# Shaping a nanobody against the copper chaperone CopZ

The surface this nanobody covers on CopZ, a copper chaperone from Bacillaceae, is made of two helices and their adjoining loops. It mixes hydrophobic side chains with polar groups and several acidic residues. Everything said here about structures and binding comes from computational prediction, with nothing measured.

Target sequence: MKKVEISVRGMSCGHCVSTIEGALTQMDGVSSAKVNLEKNKVTVNLDTTKIHVLQIEEVVNGLGYNVGCHQVI

Starting nanobody: QVQLQESGGGLVQAGGSLRLSCAASGNIGSINFMGWYRQAPGKERELVAGILSSGRIFYADSVKGRFTISRDNAKNTVYLQMNSLKPEDTAVYYCAVFTFDLTPPPSSYRYWGQGTQVTVSS

The predicted pose of the binder on its target:
């Protein structure tokens, strides 16, 4: 498991939190997802044998949000 | 449902090349990732290479510079060109696909192929 923090812009409302967290936590290989609206961050725990962080970014981008850099933390 | 068919495995001498193919069929409209995993005897299955619906590509460090992934969107087929093969590349290679459907509630599924054996002799 790796903990990864992704910068995400365009998250302006509370509906964004449930949308993103719901979509990510259902993905095979994601154990948790947490949105921080104030810091424009999404934090995920990944099983890197199953899923790559770019797949997470693709989903977030597909939901309509702007994905920036990610960092393992 | 998505069905995956791999081909192209076999036995090759070290330094040689193989090209794997994986064709996806069925309900393919929501595919957002296609890629390759491998599992050597006694080891965990590991992610080798992938291509996203956006066209972004990633490789495992152990294969970067030797393997190339590509996709034929018209055929929903992904290819893995494996060059400069080493005995440690010996494994069963699995094609994998992730689907993501934005229709509420959002859903994601992963599908596996049957696997194809790649054996690299020294």
């Amino acid at each position: 498991m790796k903990k990864v923090e992704i910068s995400v812009r365009g998250m302006s409302c509370g509906h964004c939190v449930s949308t993103i967290e719901g979509a990510l936590t259902q993905m095979d290989g994601v154990s948790s997802a947490k949105v921080n609206l104030e810091k424009n961050k999404v934090t995920v725990n990944l099983d890197t044998t199953k899923i790559h962080v770019l797949q997470i970014e693709e989903v977030v981008n597909g939901l309509g949000y702007n994905v920036g850099c990610h960092q393992v933390i | 449902q998505v069905q995956l068919q791999e081909s192209g495995g076999g036995l090759v001498q070290a330094g040689g090349s193989l090209r794997l193919s994986c064709a996806a069929s069925g309900n393919i409209g929501s595919i957002n990732f296609m890629g390759w995993y491998r599992q050597a005897p006694g080891k965990e299955r590991e992610l080798v290479a992938g291509i996203l619906s956006s066209g972004r590509i990633f490789y495992a460090d152990s294969v970067k510079g030797r393997f190339t992934i590509s996709r034929d969107n018209a055929k929903n087929t992904v290819y893995l060109q494996m060059n400069s093969l080493k005995p440690e590349d010996t494994a069963v290679y699995y094609c994998a696909v992730f689907t993501f459907d934005l229709t509420p509630p959002p859903s994601s599924y992963r599908y596996w192929g049957q696997g194809t054996q790649v054996t690299v002799s020294s």

Residues are numbered sequentially along each chain, with no antibody numbering scheme. Each step mutates the nanobody and is compared with the working design, the best version so far.

## Step 1: F58Y + R110H

With F58Y + R110H, the modelled interface improves greatly. In CDR2, Y58 keeps phenylalanine's contact with target H52 and also reaches target L54. In CDR3, R110 formed a salt bridge with CopZ D28 but sat near the like charge of CopZ K50. The mostly neutral H110 touches both and hydrogen-bonds to the backbone of D28, plausibly easing that repulsion.

The nanobody's framework residues Y37 and R45 also gain hydrogen bonds to the backbone of target I51 and T49, respectively. Both mutations enter the working design.

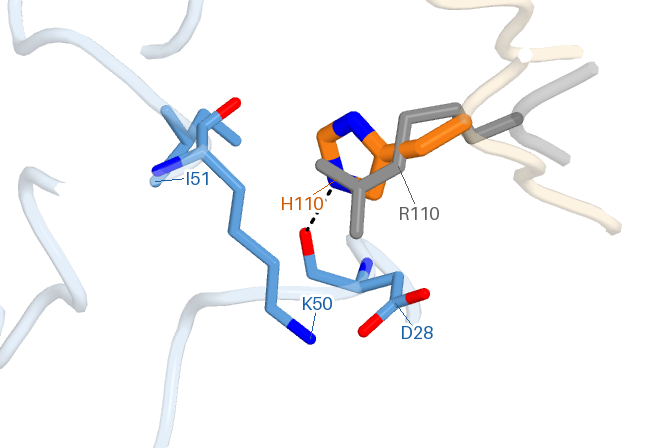
R110H near target D28, K50 and I51, with the old side chain gray, the new one orange and target residues blue. Each close-up shows one of several predicted models, with close polar atoms joined by dashes; the description keeps to bonds found in a majority of the models.

## Step 2: F100V

F100V, in CDR3, is predicted to strengthen binding. The phenylalanine spanned target A23, Q26, M27 and V59, whereas valine touches only V59. Some CDR3 hydrogen bonds disappear, but the binder's L102 now meets target G62 and its P106 meets target A23. A smaller side chain may let the loop settle against the helices. V100 is carried forward.

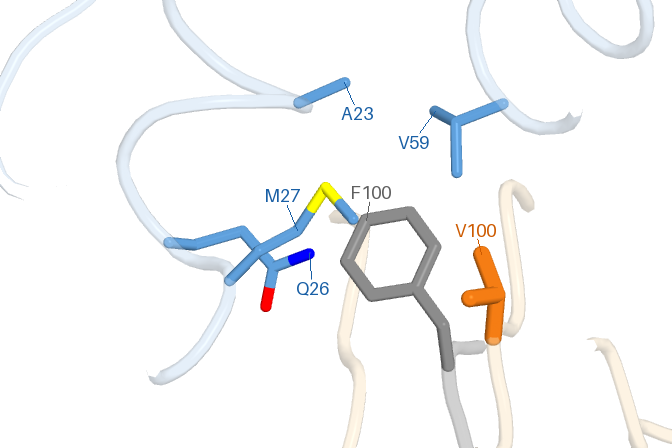
F100V beside target A23, Q26, M27 and V59.

## Step 3: L52F + S53T

The CDR2 pair L52F + S53T is computed to be unfavorable. F52 covers the same target residues as leucine: L54, Q55 and E58. T53, however, loses serine's hydrogen bond to CopZ E58, and the neighboring binder S54 loses its backbone bond to that glutamate. Extra bulk at either position may disturb the loop's fit. Neither mutation is kept.

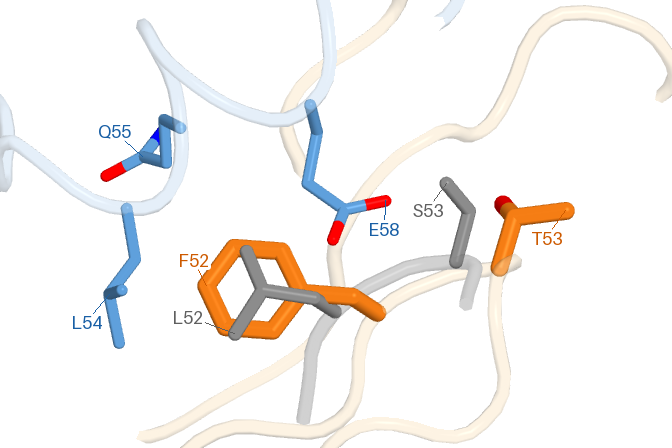
L52F + S53T with target L54, Q55 and E58.

## Step 4: F33M + F98Y

F33M + F98Y makes the nanobody more likely to bind, by the model. M33 in CDR1 rests against target Q55, as phenylalanine did, while the adjacent binder N32 gains hydrogen bonds to that glutamine. In CDR3, Y98 preserves the ring's contacts with target M27 and I51 and adds a hydrogen bond to the backbone of target D28. Tyrosine suits a hydrophobic patch with a polar rim, though either mutation could be responsible. Both join the working design.

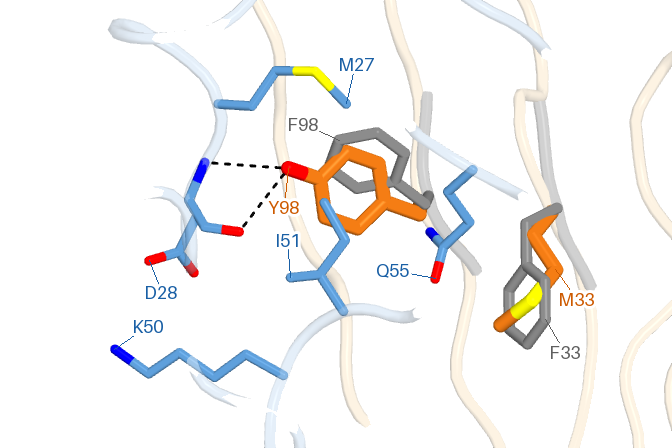
F33M + F98Y among target M27, D28, I51 and Q55.

## Step 5: S54M + Y58D

The modelled interface deteriorates sharply with S54M + Y58D. In CDR2, M54 trades serine's hydrogen bonds to CopZ E58 for simple packing. D58 hydrogen-bonds to target H52, but replaces an aromatic ring with a negative charge beside hydrophobic target L54, a likely cost. Binder N32 also lets go of target Q55. The pair is dropped.

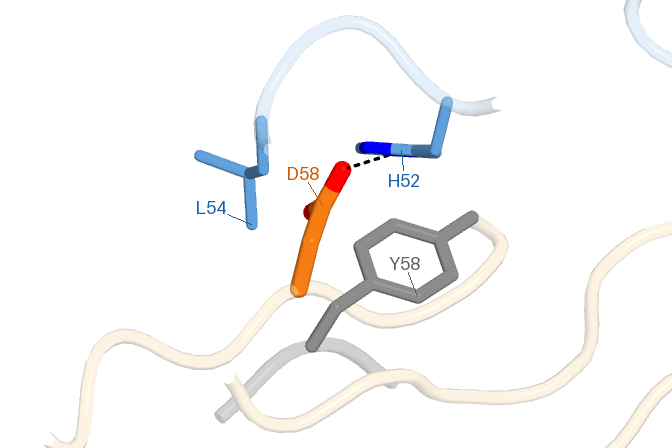
Y58D next to target H52 and L54.

## Step 6: S53Y + S54R

S53Y + S54R is predicted to weaken binding. Both new residues keep their backbone hydrogen bonds to CopZ E58, but the serine side-chain bonds are gone. R54 forms a salt bridge with E58 while the binder's R56 loses its own, so the added charge seems merely to displace an existing partner. The serines stay.

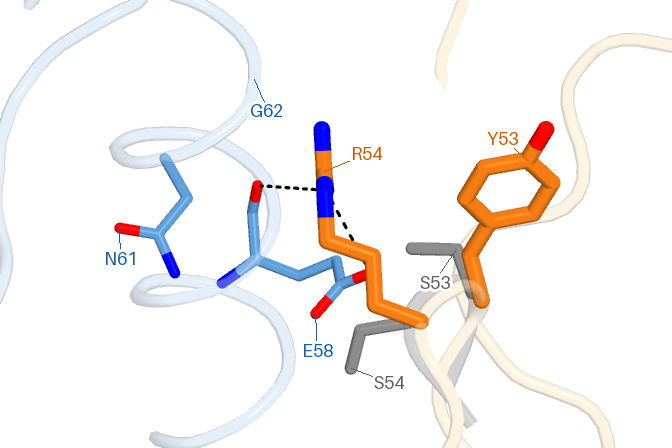
S53Y + S54R around target E58, N61 and G62.

## Step 7: S54D + L102R

By the model, S54D + L102R leaves the nanobody far less likely to bind. D54 puts a negative charge beside CopZ E58, where serine donated hydrogen bonds. R102 only grazes target G62, L63 and G64, giving up leucine's hydrophobic contact. The whole pose shifts, and binder N32 moves from target Q55 to E58. Both mutations are discarded.

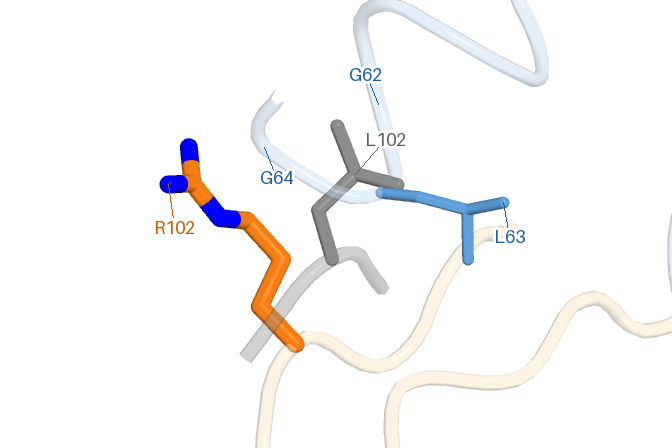
L102R near target G62, L63 and G64, with the old binder laid onto the new pose.

## Step 8: R56S + Y58W

R56S + Y58W is computed to be strongly unfavorable. Arginine, in CDR2, formed salt bridges with CopZ E57 and E58, whereas the short, neutral S56 finds no lasting partner. W58 retains the contacts with target H52 and L54 and adds a hydrogen bond to H52, but binder N32 loses target Q55. The missing charge pairing is a plausible cause, although the larger ring may contribute. The working design stands.

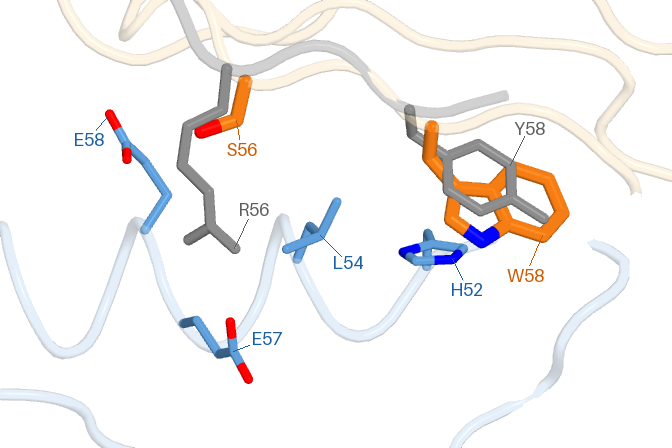
R56S + Y58W facing target H52, L54, E57 and E58.

## Step 9: Y98F + S108A

Predicted binding weakens substantially with Y98F + S108A, which strips hydroxyl groups from CDR3. F98 loses the bond to the backbone of target D28 and leaves target M27 and I51, only brushing Q55. A108 touches M27 but gives up serine's hydrogen bonds to target Q26. These polar links may hold the loop in place, and both original residues remain.

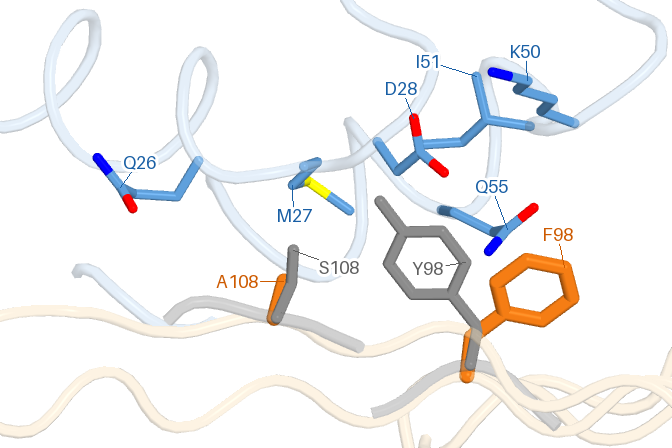
Y98F + S108A near target Q26, M27, D28, I51 and Q55.

## Step 10: Y98I + P106G

Under Y98I + P106G, the modelled interface deteriorates. Isoleucine loses tyrosine's contacts with target M27, D28 and I51. Proline lay against target A23 and Q26, while G106 scarcely reaches Q26. Glycine may also loosen CDR3, consistent with binder S108 losing some of its bonding to Q26. Neither change is adopted.

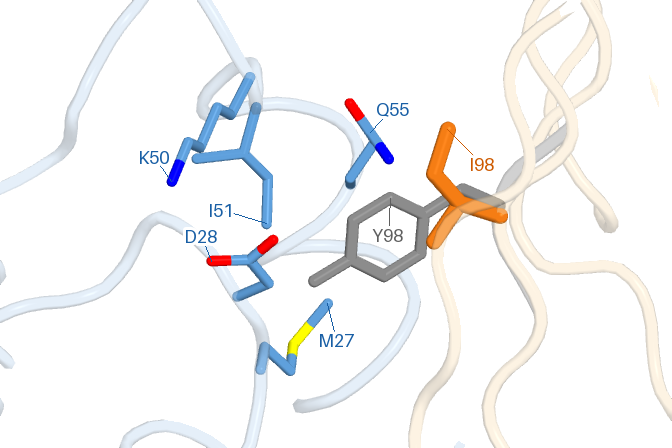
Y98I with target M27, D28, I51 and Q55.

## Step 11: L52E + H110I

L52E + H110I is predicted to weaken binding considerably. E52 gains a hydrogen bond to the backbone of target Q55, but abandons leucine's contact with target L54 and brings a like charge close to CopZ E58. I110 still touches target K50, without histidine's bond to its backbone. Binder N32 also releases Q55. Charge repulsion probably contributes, and the pair is set aside.

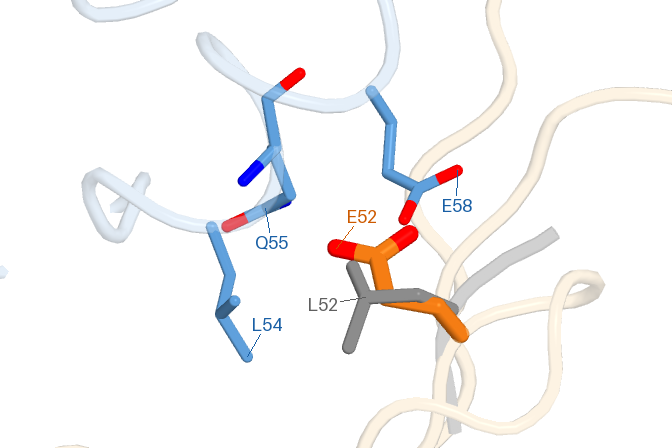
L52E beside target L54, Q55 and E58.

## Step 12: S53I + L102H

The computed effect of S53I + L102H is very unfavorable. I53 has no hydroxyl and hardly contacts CopZ E58, which serine held through both backbone and side chain. The more polar H102 leaves target G62 and L63 and only skims V59. Binder R56 also loses its bridge to E58. The working design is unchanged.

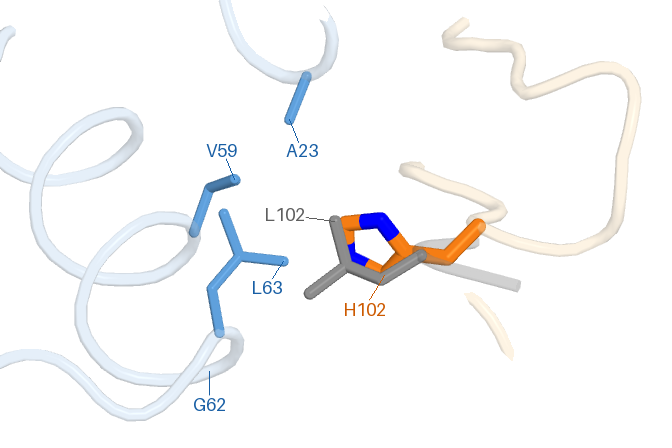
L102H among target A23, V59, G62 and L63.

## Step 13: S54M + L102I

S54M + L102I leaves predicted binding about the same. I102 preserves leucine's contacts with target G62 and L63, as suits a similar aliphatic side chain. M54 loses serine's side-chain bond to CopZ E58 but keeps the backbone bond and lies against the glutamate, while binder R56 loses its bridge to it.

Methionine's tolerance here suggests that Y58D drove much of the loss in step 5. With no clear gain, the pair is not kept.

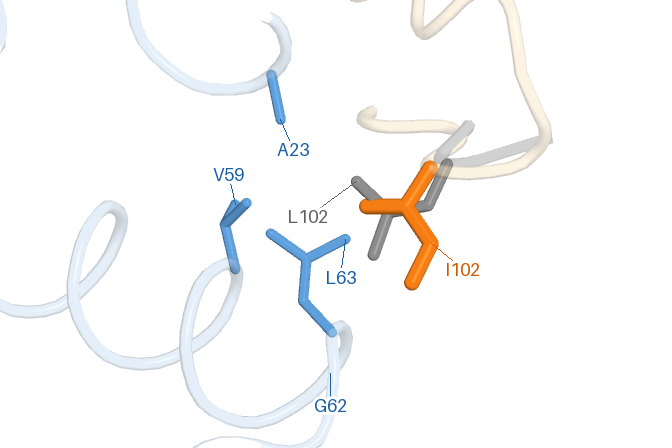
L102I alongside target A23, V59, G62 and L63.

## Step 14: L52K + Y58H

With L52K + Y58H, the nanobody is much less likely to bind, by the model. No reliable binding arrangement emerges, so new contacts cannot explain the result. Leucine and tyrosine both touched target L54, and more polar replacements may cover it poorly. Both are left out.

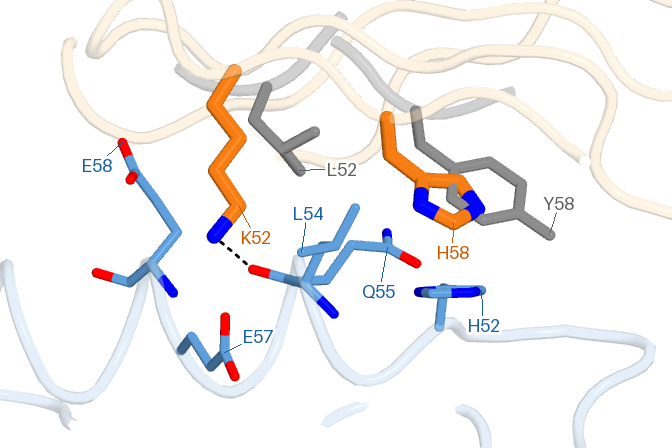
L52K + Y58H with target H52, L54, Q55, E57 and E58.

## Step 15: L102G

L102G is computed to be unfavorable. Without a side chain, this CDR3 position loses target G62 and L63, and binder S108 sheds some hydrogen bonding to target Q26. This lone mutation suggests that leucine both covers a hydrophobic spot and steadies the loop. L102 stays.

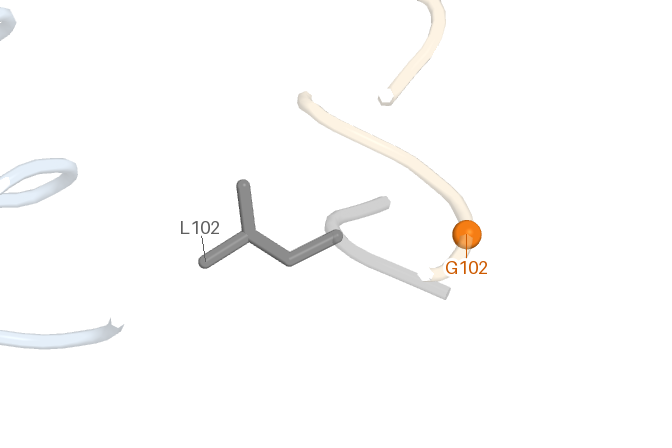
L102G with the old binder laid onto the new pose and no target residue close enough to draw.

## Step 16: N32L + S54Y

The modelled interface deteriorates markedly after N32L + S54Y. L32 touches target Q55, E58 and V59 but cannot make asparagine's side-chain hydrogen bonds to Q55. Y54 leans on CopZ E58 with neither the backbone nor the side-chain bond, and binder R56 loses its bridge there. Added packing apparently fails to repay the lost polar links, and the pair is rejected.

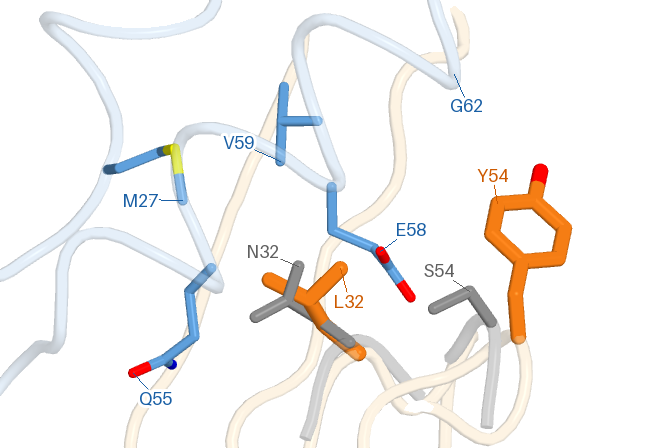
N32L + S54Y near target Q55, E58 and V59.

## Step 17: S53E + Y98W

S53E + Y98W is predicted to weaken binding greatly. E53 replaces serine's hydrogen bonds to CopZ E58 with a nearby like charge. W98 spreads over target M27, D28, I51 and Q55 but lacks tyrosine's bond to the backbone of D28. Either change could account for the loss, and neither is retained.

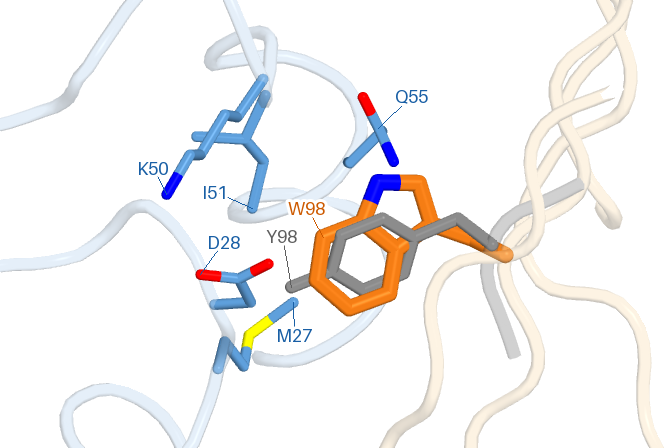
Y98W with target M27, D28, I51 and Q55.

## What CopZ wants from a binder

The best design is the one from step 4, carrying F33M + F58Y + F98Y + F100V + R110H. Its interface is modelled with confidence and is greatly improved over the start.

Final nanobody: QVQLQESGGGLVQAGGSLRLSCAASGNIGSINMMGWYRQAPGKERELVAGILSSGRIYYADSVKGRFTISRDNAKNTVYLQMNSLKPEDTAVYYCAVYTVDLTPPPSSYHYWGQGTQVTVSS

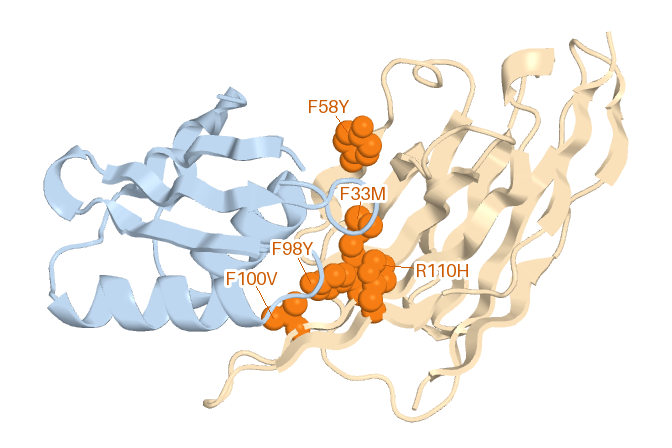
The final complex, with CopZ pale blue, the nanobody pale orange and side chains that differ from the start as orange spheres.

Around target E57 and E58, the predictions favor hydrogen-bond donors and a positive charge: serines at binder positions 53 and 54, and arginine at 56. Position 54 seems to accept methionine when its backbone bond survives. Binder L52 and Y58 cover target L54, N32 and M33 engage target Q55, and framework Y37 and R45 hold the target's T49 to I51 loop.

In CDR3, the predictions favor tyrosine at 98 for target M27, D28 and I51, a compact valine at 100 for target V59, and leucine or probably isoleucine at 102 for target G62 and L63. Binder P106 and S108 meet target Q26, while H110 sits beside target K50 without arginine's fixed charge.

The models argue against acidic residues in CDR2, phenylalanine at 100, glycine or polar residues at 102, and trading established hydrogen bonds for bulk. Only F100V and L102G were tried alone, so the other preferences are inferences from paired mutations.